# Editing a minibinder against a DUF402 domain-containing protein

The target is a DUF402 domain-containing protein from Acidobacteriota.

Target sequence: MSPGDRIEVVSLEWDRGVRRSWSCDLIRADGELIELKGIFERDVEHETLGLVEKGTVSVEYFWLDRPYNIFAFTEPNGRFRNWYCNVSLPPEISGNTLSFVDLELDVLIWPGKPPLVLDRDELEATAQRLSPNGDMKAHAEQGLANLLLHIELRQYPFTASQVLL

Starting binder sequence: MSEEKLIEFIDKLIKGEELSEKEYQDLMSSLKEYENDLVSIIYKVFKKHGIDVENYEVVTVFIKLIIHRDDPKSFIKKLKKKN

Structure prediction before any mutation:
Amino acid sequence: MSPGDRIEVVSLEWDRGVRRSWSCDLIRADGELIELKGIFERDVEHETLGLVEKGTVSVEYFWLDRPYNIFAFTEPNGRFRNWYCNVSLPPEISGNTLSFVDLELDVLIWPGKPPLVLDRDELEATAQRLSPNGDMKAHAEQGLANLLLHIELRQYPFTASQVLL
Amino acid sequence: MSEEKLIEFIDKLIKGEELSEKEYQDLMSSLKEYENDLVSIIYKVFKKHGIDVENYEVVTVFIKLIIHRDDPKSFIKKLKKKN
């Protein structure tokens, strides 16, 4: 992967079925962190995020060994919108494809507001169906704890700029 | 700072001992240094003290108390009563 490369991002279910895919441009990779840039090509209405306008920039942070990723949304006018973080298994890289298993839990952060943990019900339902032995739930709980700690310690990308809790 | 030193500071807090300002600053630096392993490290120290928590979020509450310089004594006391 080289800066400026077009990267296909693929989110997977626990059973590795494709959930969603989207394309980003590689900003940088340093052996631990992959930083991507995507742009919303149209308005997207989201029940939790509200209207995400066409031209909204998504900077997406993936750590090769961390059970979460972090997205930063910036409005077309350059104003910071929100953080949106996914609890996941660590990502896998194959050529110019980055894939990760989504574990259902998400953390939403509006400027000046505490983090909101979302979709616990979805995790329970999916885990009962796809992972009755409890492995998916265990990974999700560990990943959520690690993500919340990353936020609380204000580690990169939270170090530089944005109002957090 | 070493992982052993971090464990020593956590052990002191669970016992209800106070840390000096220097020790607290060293602890804060260790939290950042050992971020990826911190939940597991503290969970193991909890188990060593007979605190068997149901989930990792309880460990996160303890970490938040440390970060915000809140006294963890009553929180630890409640956890010990449940076990």

All structures and binding outcomes here are computed rather than measured, so they may be mistaken.

## L31G+I67G

How does L31G+I67G look for binding? Poor; predicted binding deteriorates, and the starting design remains the running best.

Binder L31, in helix 2, rests against target L153, while binder I67, in helix 4, touches target E152 and L153. With glycine at both positions, the mutant cannot be placed reliably on the target. Lost hydrophobic contact and looser helices are both plausible causes, and neither edit can be singled out.

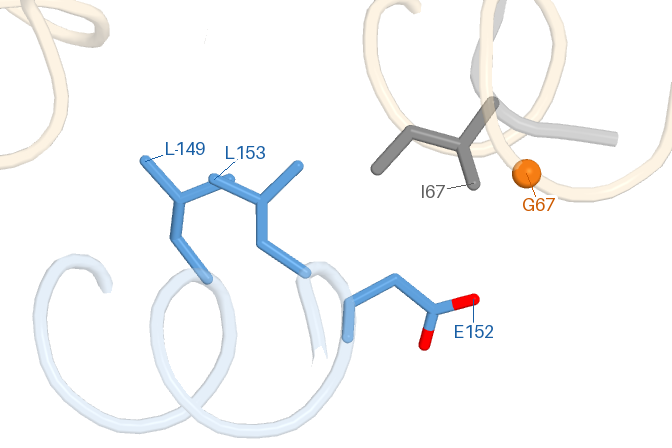
I67G overlaid on the earlier design's pose, with the old side chain gray, the new residue orange and target L149, E152 and L153 blue. Throughout, dashed lines are the polar contacts of just the one model drawn; the description keeps to bonds found in a majority of the models.

## E35G+S40F

Is binding to the target worse or better with E35G+S40F? Worse, by prediction, so both edits are dropped.

From a binder loop, E35 forms a salt bridge with target R66, hydrogen bonds to target H150 and Q155, and lies against target L149, H150 and L153. Binder S40, in helix 3, only grazes target Q142. The mutant has no dependable bound structure. Glycine cannot supply glutamate's side-chain contacts, though the bulky phenylalanine may also contribute.

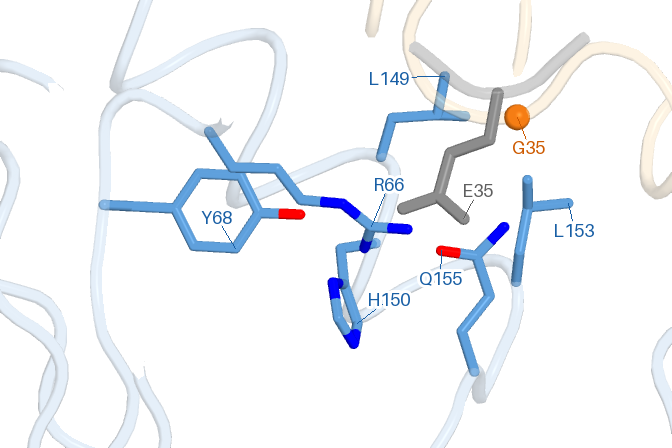
E35G with target R66, Y68, L149, H150, L153 and Q155.

## K32R+N36D

How should the K32R+N36D mutant rank against the running best in binding the target? Below it in predicted binding, and the pair is set aside.

Binder K32, in helix 2, leans on target Q155, and the binder's loop residue N36 hydrogen bonds to target R66. An aspartate could in principle pair with that arginine, but the mutant's placement is too uncertain to show such a bridge or to explain the loss.

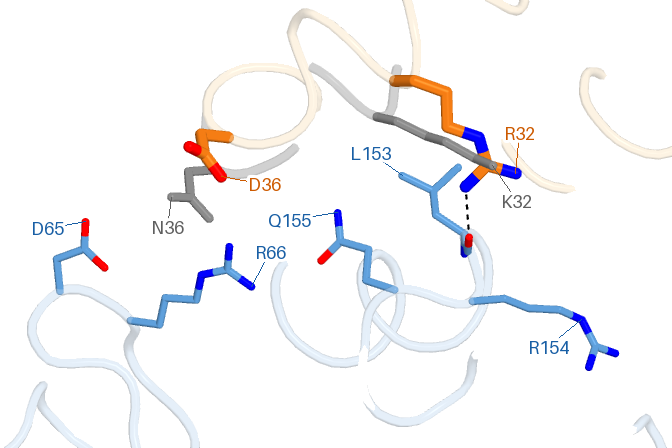
K32R+N36D with target D65, R66, L153, R154 and Q155.

## L38F+E57D

Imagine a binder that differs from the running best only by L38F+E57D. How would its affinity compare? Its predicted affinity is lower, so neither edit is kept.

Binder L38, in helix 3, contacts target L149, and binder E57, in helix 4, forms a salt bridge with target R120. No clear binding mode emerges for the mutant. The aromatic ring may fit poorly where leucine sits, or the shorter acid may reach the arginine less easily.

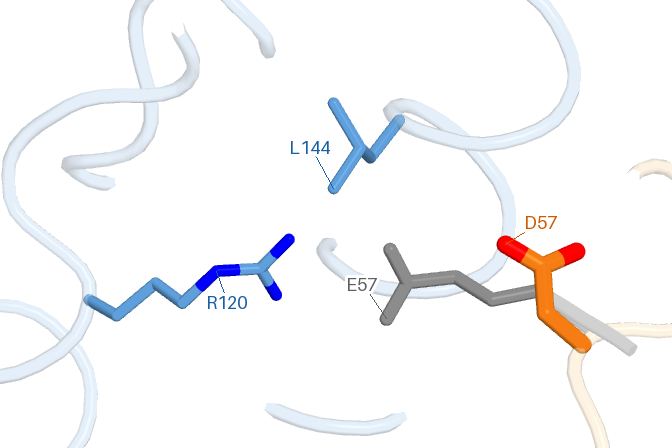
E57D overlaid on the earlier design's pose, with target R120 and L144.

## E35T

Would E35T be a step backward for this binder? Yes, modelled binding worsens, and the glutamate stays.

This mutant isolates the binder loop position that links target R66, H150 and Q155. Its bound arrangement is uncertain, but threonine is short and neutral, so it probably lacks both the reach and the charge to maintain that network.

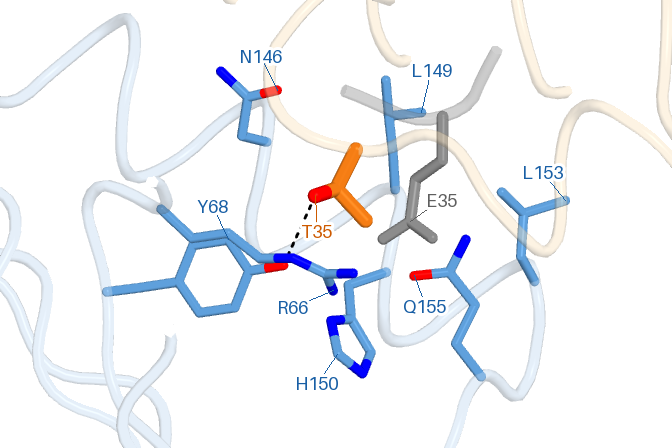
E35T with target R66, Y68, N146, L149, H150, L153 and Q155.

## K32R

In deciding which designs to keep, should we expect the K32R mutant to bind worse than the running best? Yes, it is predicted to bind worse and is discarded.

Arginine preserves the positive charge of binder K32, yet this edit alone leaves the complex poorly defined. Its broad, flat tip may sit less comfortably beside target Q155 than lysine does. K32R could therefore account for the earlier loss with N36D, whose own effect remains unknown.

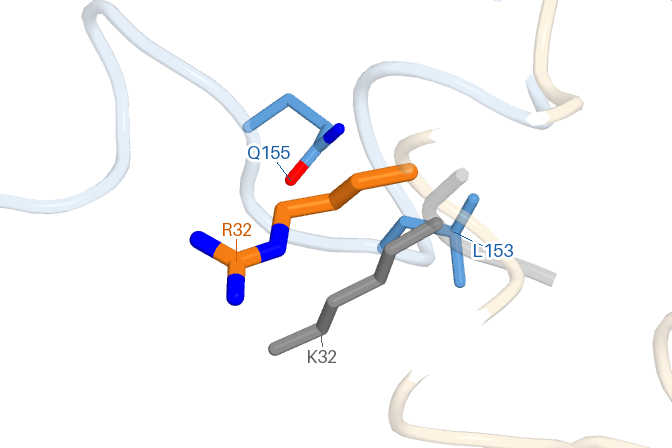
K32R overlaid on the earlier design's pose, with target L153 and Q155.

## N55V

How does N55V look for binding? Poor; computed binding weakens, and the starting design still stands.

Binder N55 lies in a loop and has no lasting contact with the target, and the mutant yields no trustworthy complex, so contacts do not explain the result. One possibility is that asparagine supports a turn that the branched valine adopts less readily.

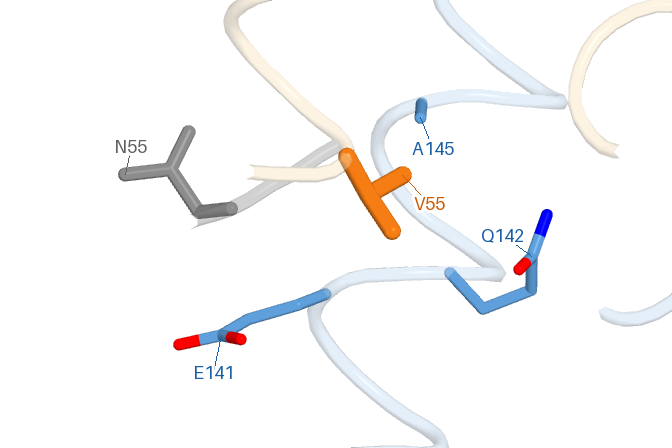
N55V overlaid on the earlier design's pose, with target E141, Q142 and A145.

## T60V+H68R

Is binding to the target worse or better with T60V+H68R? Far better, by prediction, and this mutant becomes the running best.

Both edits lie in binder helix 4. T60 only brushes target A145 and L148, whereas V60 settles against target A145 and L149. Replacing a hydroxyl with a methyl keeps the shape while matching this nonpolar patch. Binder H68 hydrogen bonds to target E152, and the positively charged R68 turns that link into a salt bridge.

Elsewhere, binder E35 gains a hydrogen bond to target Y68, and binder Y56 gains contact with target E141 and A145. Both edits make chemical sense, but their shares of the gain cannot be separated.

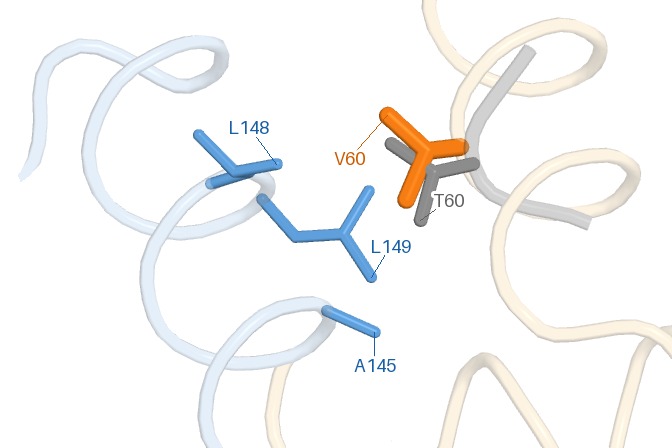
T60V with target A145, L148 and L149.

## E35K+I67P

Where should the E35K+I67P mutant rank against the running best? Far below it in predicted binding, so neither edit goes forward.

Lysine reverses the charge of the binder loop residue that pairs with target R66, which probably turns attraction into repulsion. Proline may distort binder helix 4 where I67 meets target E152 and L153. Either could be enough, and no reliable bound structure is available to distinguish them.

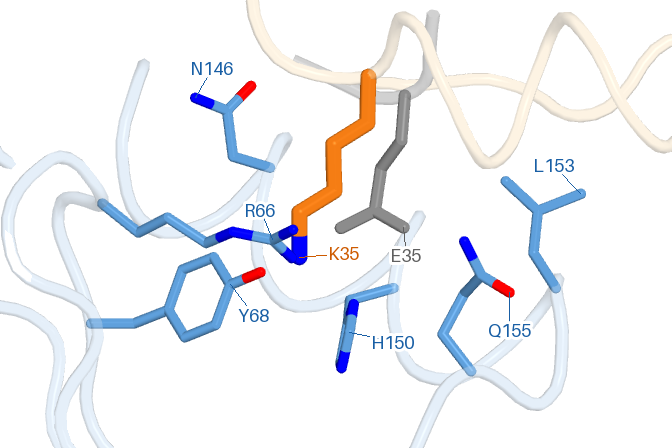
E35K overlaid on the earlier design's pose, with target R66, Y68, N146, H150, L153 and Q155.

## K32R+I67W

Suppose the running best changes only by K32R+I67W. How would its affinity compare? It is computed to be much lower, and the pair is rejected.

In the running best, binder K32 touches target L153 and Q155 and makes a backbone hydrogen bond with the latter. Binder I67 lies against target E152 and L153, where tryptophan may be too bulky. The mutant's docking is unresolved, however, and K32R is already unfavorable alone in the starting design, so the tryptophan's part is unclear.

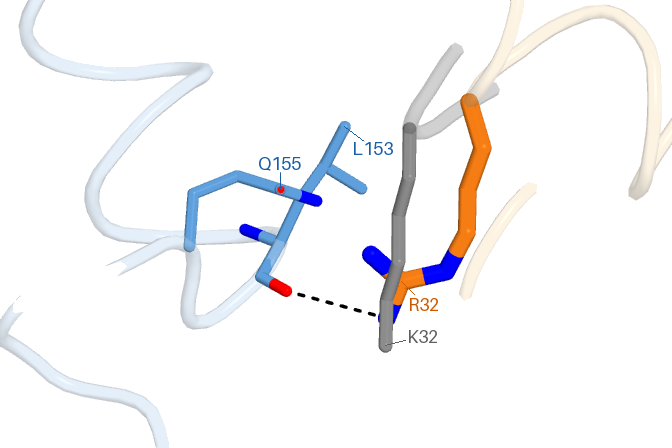
K32R with target L153 and Q155.

## I67V

Would I67V be a step backward for this binder? No, it is a predicted step forward, and it joins T60V+H68R in the running best.

One carbon smaller than isoleucine, valine at this helix 4 position keeps the contact with target E152 and gives up the one with target L153. The contacts alone do not explain the gain. A compact nonpolar side chain may let neighboring residues seat better, without the backbone costs of glycine or proline.

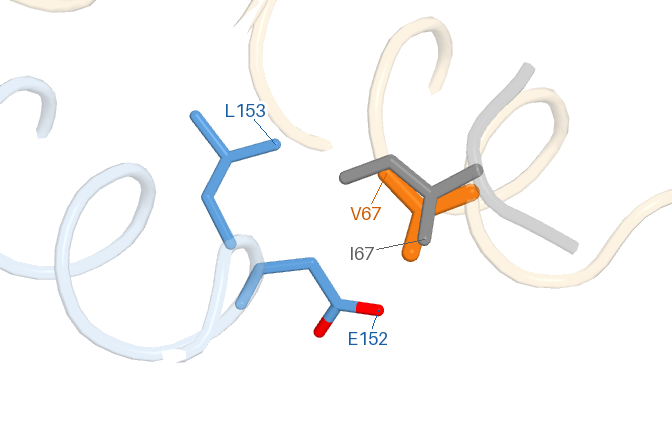
I67V with target E152 and L153.

## Y56P

As we choose what to keep, should the Y56P mutant bind worse than the running best? Yes, it is expected to bind far worse, so the tyrosine stays.

Binder Y56, at the start of helix 4, spreads across target E141, Q142 and A145. With proline, no convincing complex is found. The likely cost is the loss of that broad aromatic surface, perhaps compounded by proline's restricted backbone.

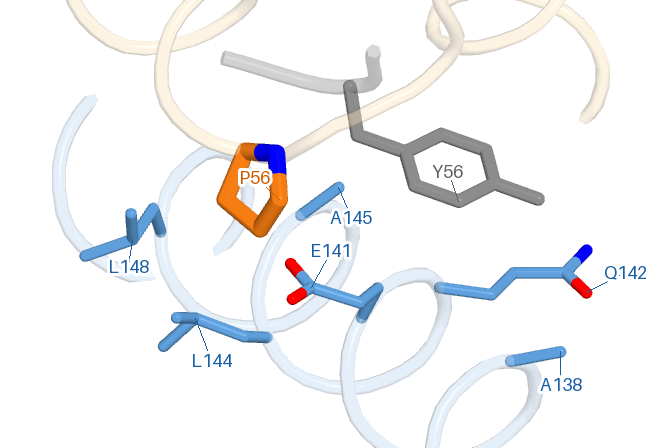
Y56P with target A138, E141, Q142, L144, A145 and L148.

## E35S+K64R

How does E35S+K64R look for binding? Poor; predicted binding declines, and the running best is unchanged.

In the binder loop, S35 only skims target L153 and Q155, giving up the salt bridge to target R66 and the hydrogen bonds to target Y68, H150 and Q155. In helix 4, binder R64 retains lysine's contact with target E152 and adds a salt bridge to it. Binder K32 also loses its packing against target L153 and Q155, as does binder Y56 against target E141. The new bridge apparently cannot cover these losses.

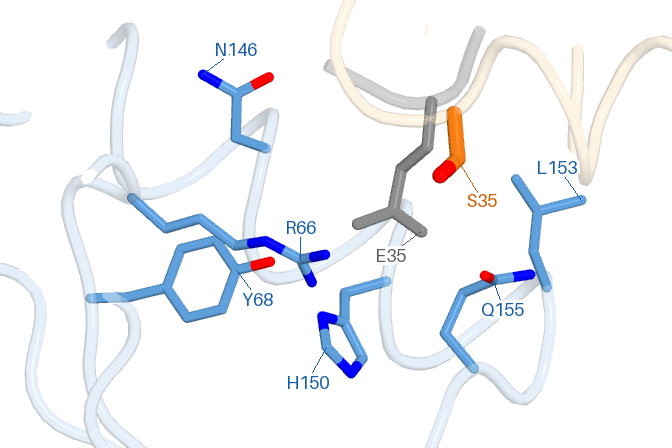
E35S with target R66, Y68, N146, H150, L153 and Q155.

## E35S

Is binding worse or better with E35S alone? Far worse in the prediction, and the edit is dropped.

Of the glutamate's network, binder S35 keeps only a hydrogen bond to target Q155. Binder Y56 trades target Q142 for L144, while binder K32 and V60 lose their packing against target Q155 and A145, respectively. Removing the long acid thus seems to shift the wider interface. The milder loss with E35S+K64R suggests that R64 partly compensates, although it is untested alongside E35.

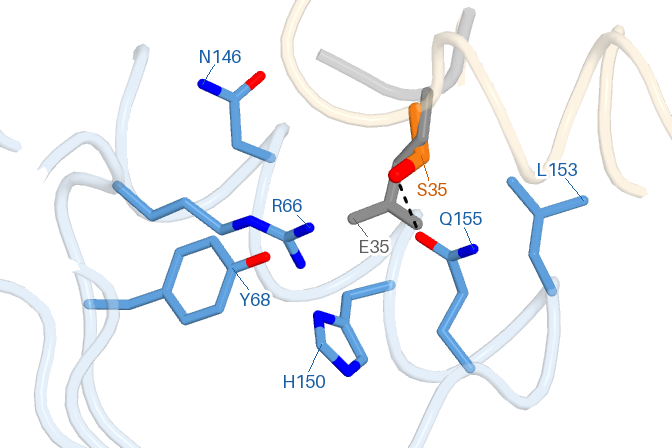
E35S beside target R66, Y68, N146, H150, L153 and Q155.

## E35S+E57L

How should the E35S+E57L mutant rank against the running best? Far below it in modelled binding, so it is not kept.

Binder S35 merely rests against target Q155, and binder K32 loses its contacts with target L153 and Q155, though binder N36 gains a hydrogen bond to target R66. In helix 4, E57L exchanges the salt bridge to target R120 for nonpolar contact with target L144 and A145. Since E35S alone causes a large drop, this result says little about the leucine.

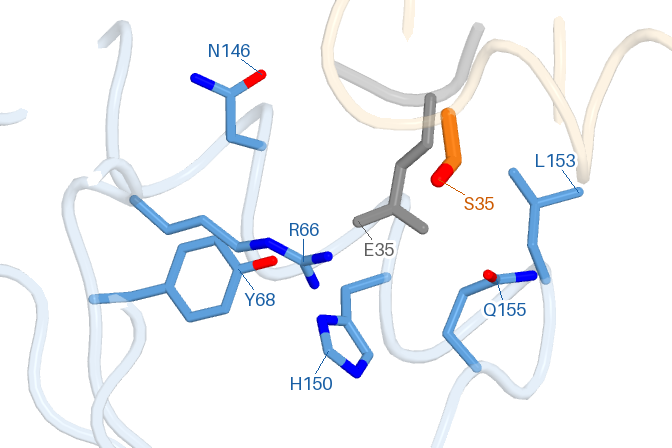
E35S among target R66, Y68, N146, H150, L153 and Q155.

## E57L+I63V

Imagine the running best altered only by E57L+I63V. How would its affinity compare? Its predicted affinity is higher, making this the new running best.

Binder L57 again gives up the bridge to target R120 and nestles against target L144 and A145, now with binder E35 intact. Further along helix 4, V63 preserves isoleucine's contact with target L149, while binder Y56 loses touch with target A145. Covering a hydrophobic patch may be worth more than the salt bridge, but neither edit is tested alone, so the gain belongs to the pair.

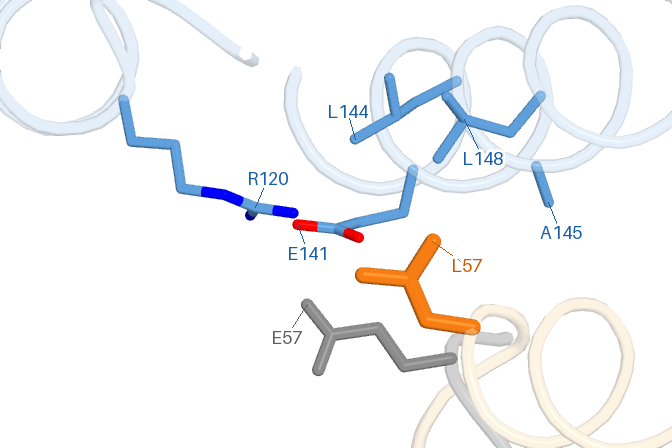
E57L with target R120, E141, L144, A145 and L148.

## S29D+K32R

Would S29D+K32R be a step backward for this binder? Yes, predicted binding worsens greatly, and both edits are left out.

Binder position 29, in helix 2, makes no persistent target contact as serine or aspartate. Binder R32 hardly reaches target L153 and Q155 and lacks the backbone hydrogen bond seen with lysine. Binder E35 loses its hold on target Y68 and H150 and comes near the like-charged target E32.

New contacts, from binder D37 to target Q142 and from binder V39 to target A145, apparently do not compensate. Disruption by arginine would fit every K32R mutant, though S29D may add to it.

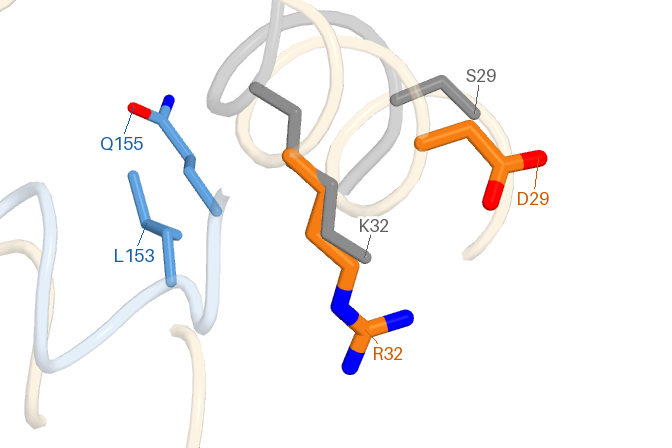
S29D+K32R with target L153 and Q155.

## T60V+H68R+I67V+E57L+I63V

The overall best design carries these five edits, all in helix 4. It is predicted to bind far better than the starting design, and its interface is modelled with confidence.

Final binder sequence: MSEEKLIEFIDKLIKGEELSEKEYQDLMSSLKEYENDLVSIIYKVFKKHGIDVENYLVVVVFVKLIVRRDDPKSFIKKLKKKN

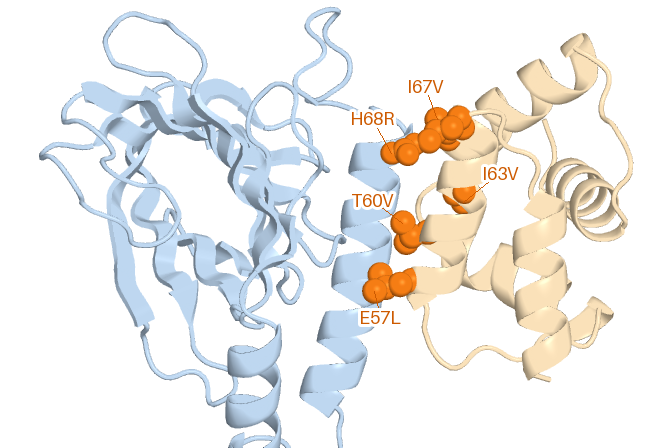
The whole final complex, with the target pale blue, the binder pale orange and the side chains that differ from the start as orange spheres.

The predictions favor a binder that lays nonpolar side chains along the target's helical surface. Binder L57 covers target L144 and A145, V60 covers target A145, L148 and L149, L38 and V63 meet target L149, and L31 meets target L153. At one end, the binder's aromatic Y56 lies on target Q142. At the other, binder K64, a compact V67 and a positive R68 surround target E152. Among the retained edits, only I67V is shown to help by itself.

The predictions also favor a long, acidic side chain at binder position 35, where glutamate ties together target R66, Y68, H150 and Q155, with lysine at binder position 32 beside target L153 and Q155. Single edits argue against serine or threonine at binder position 35, arginine at 32, valine at 55 and proline at 56. Glycine at binder positions 31, 35 or 67, lysine at 35, and proline or tryptophan at 67 also look best avoided, though that evidence comes only from paired edits.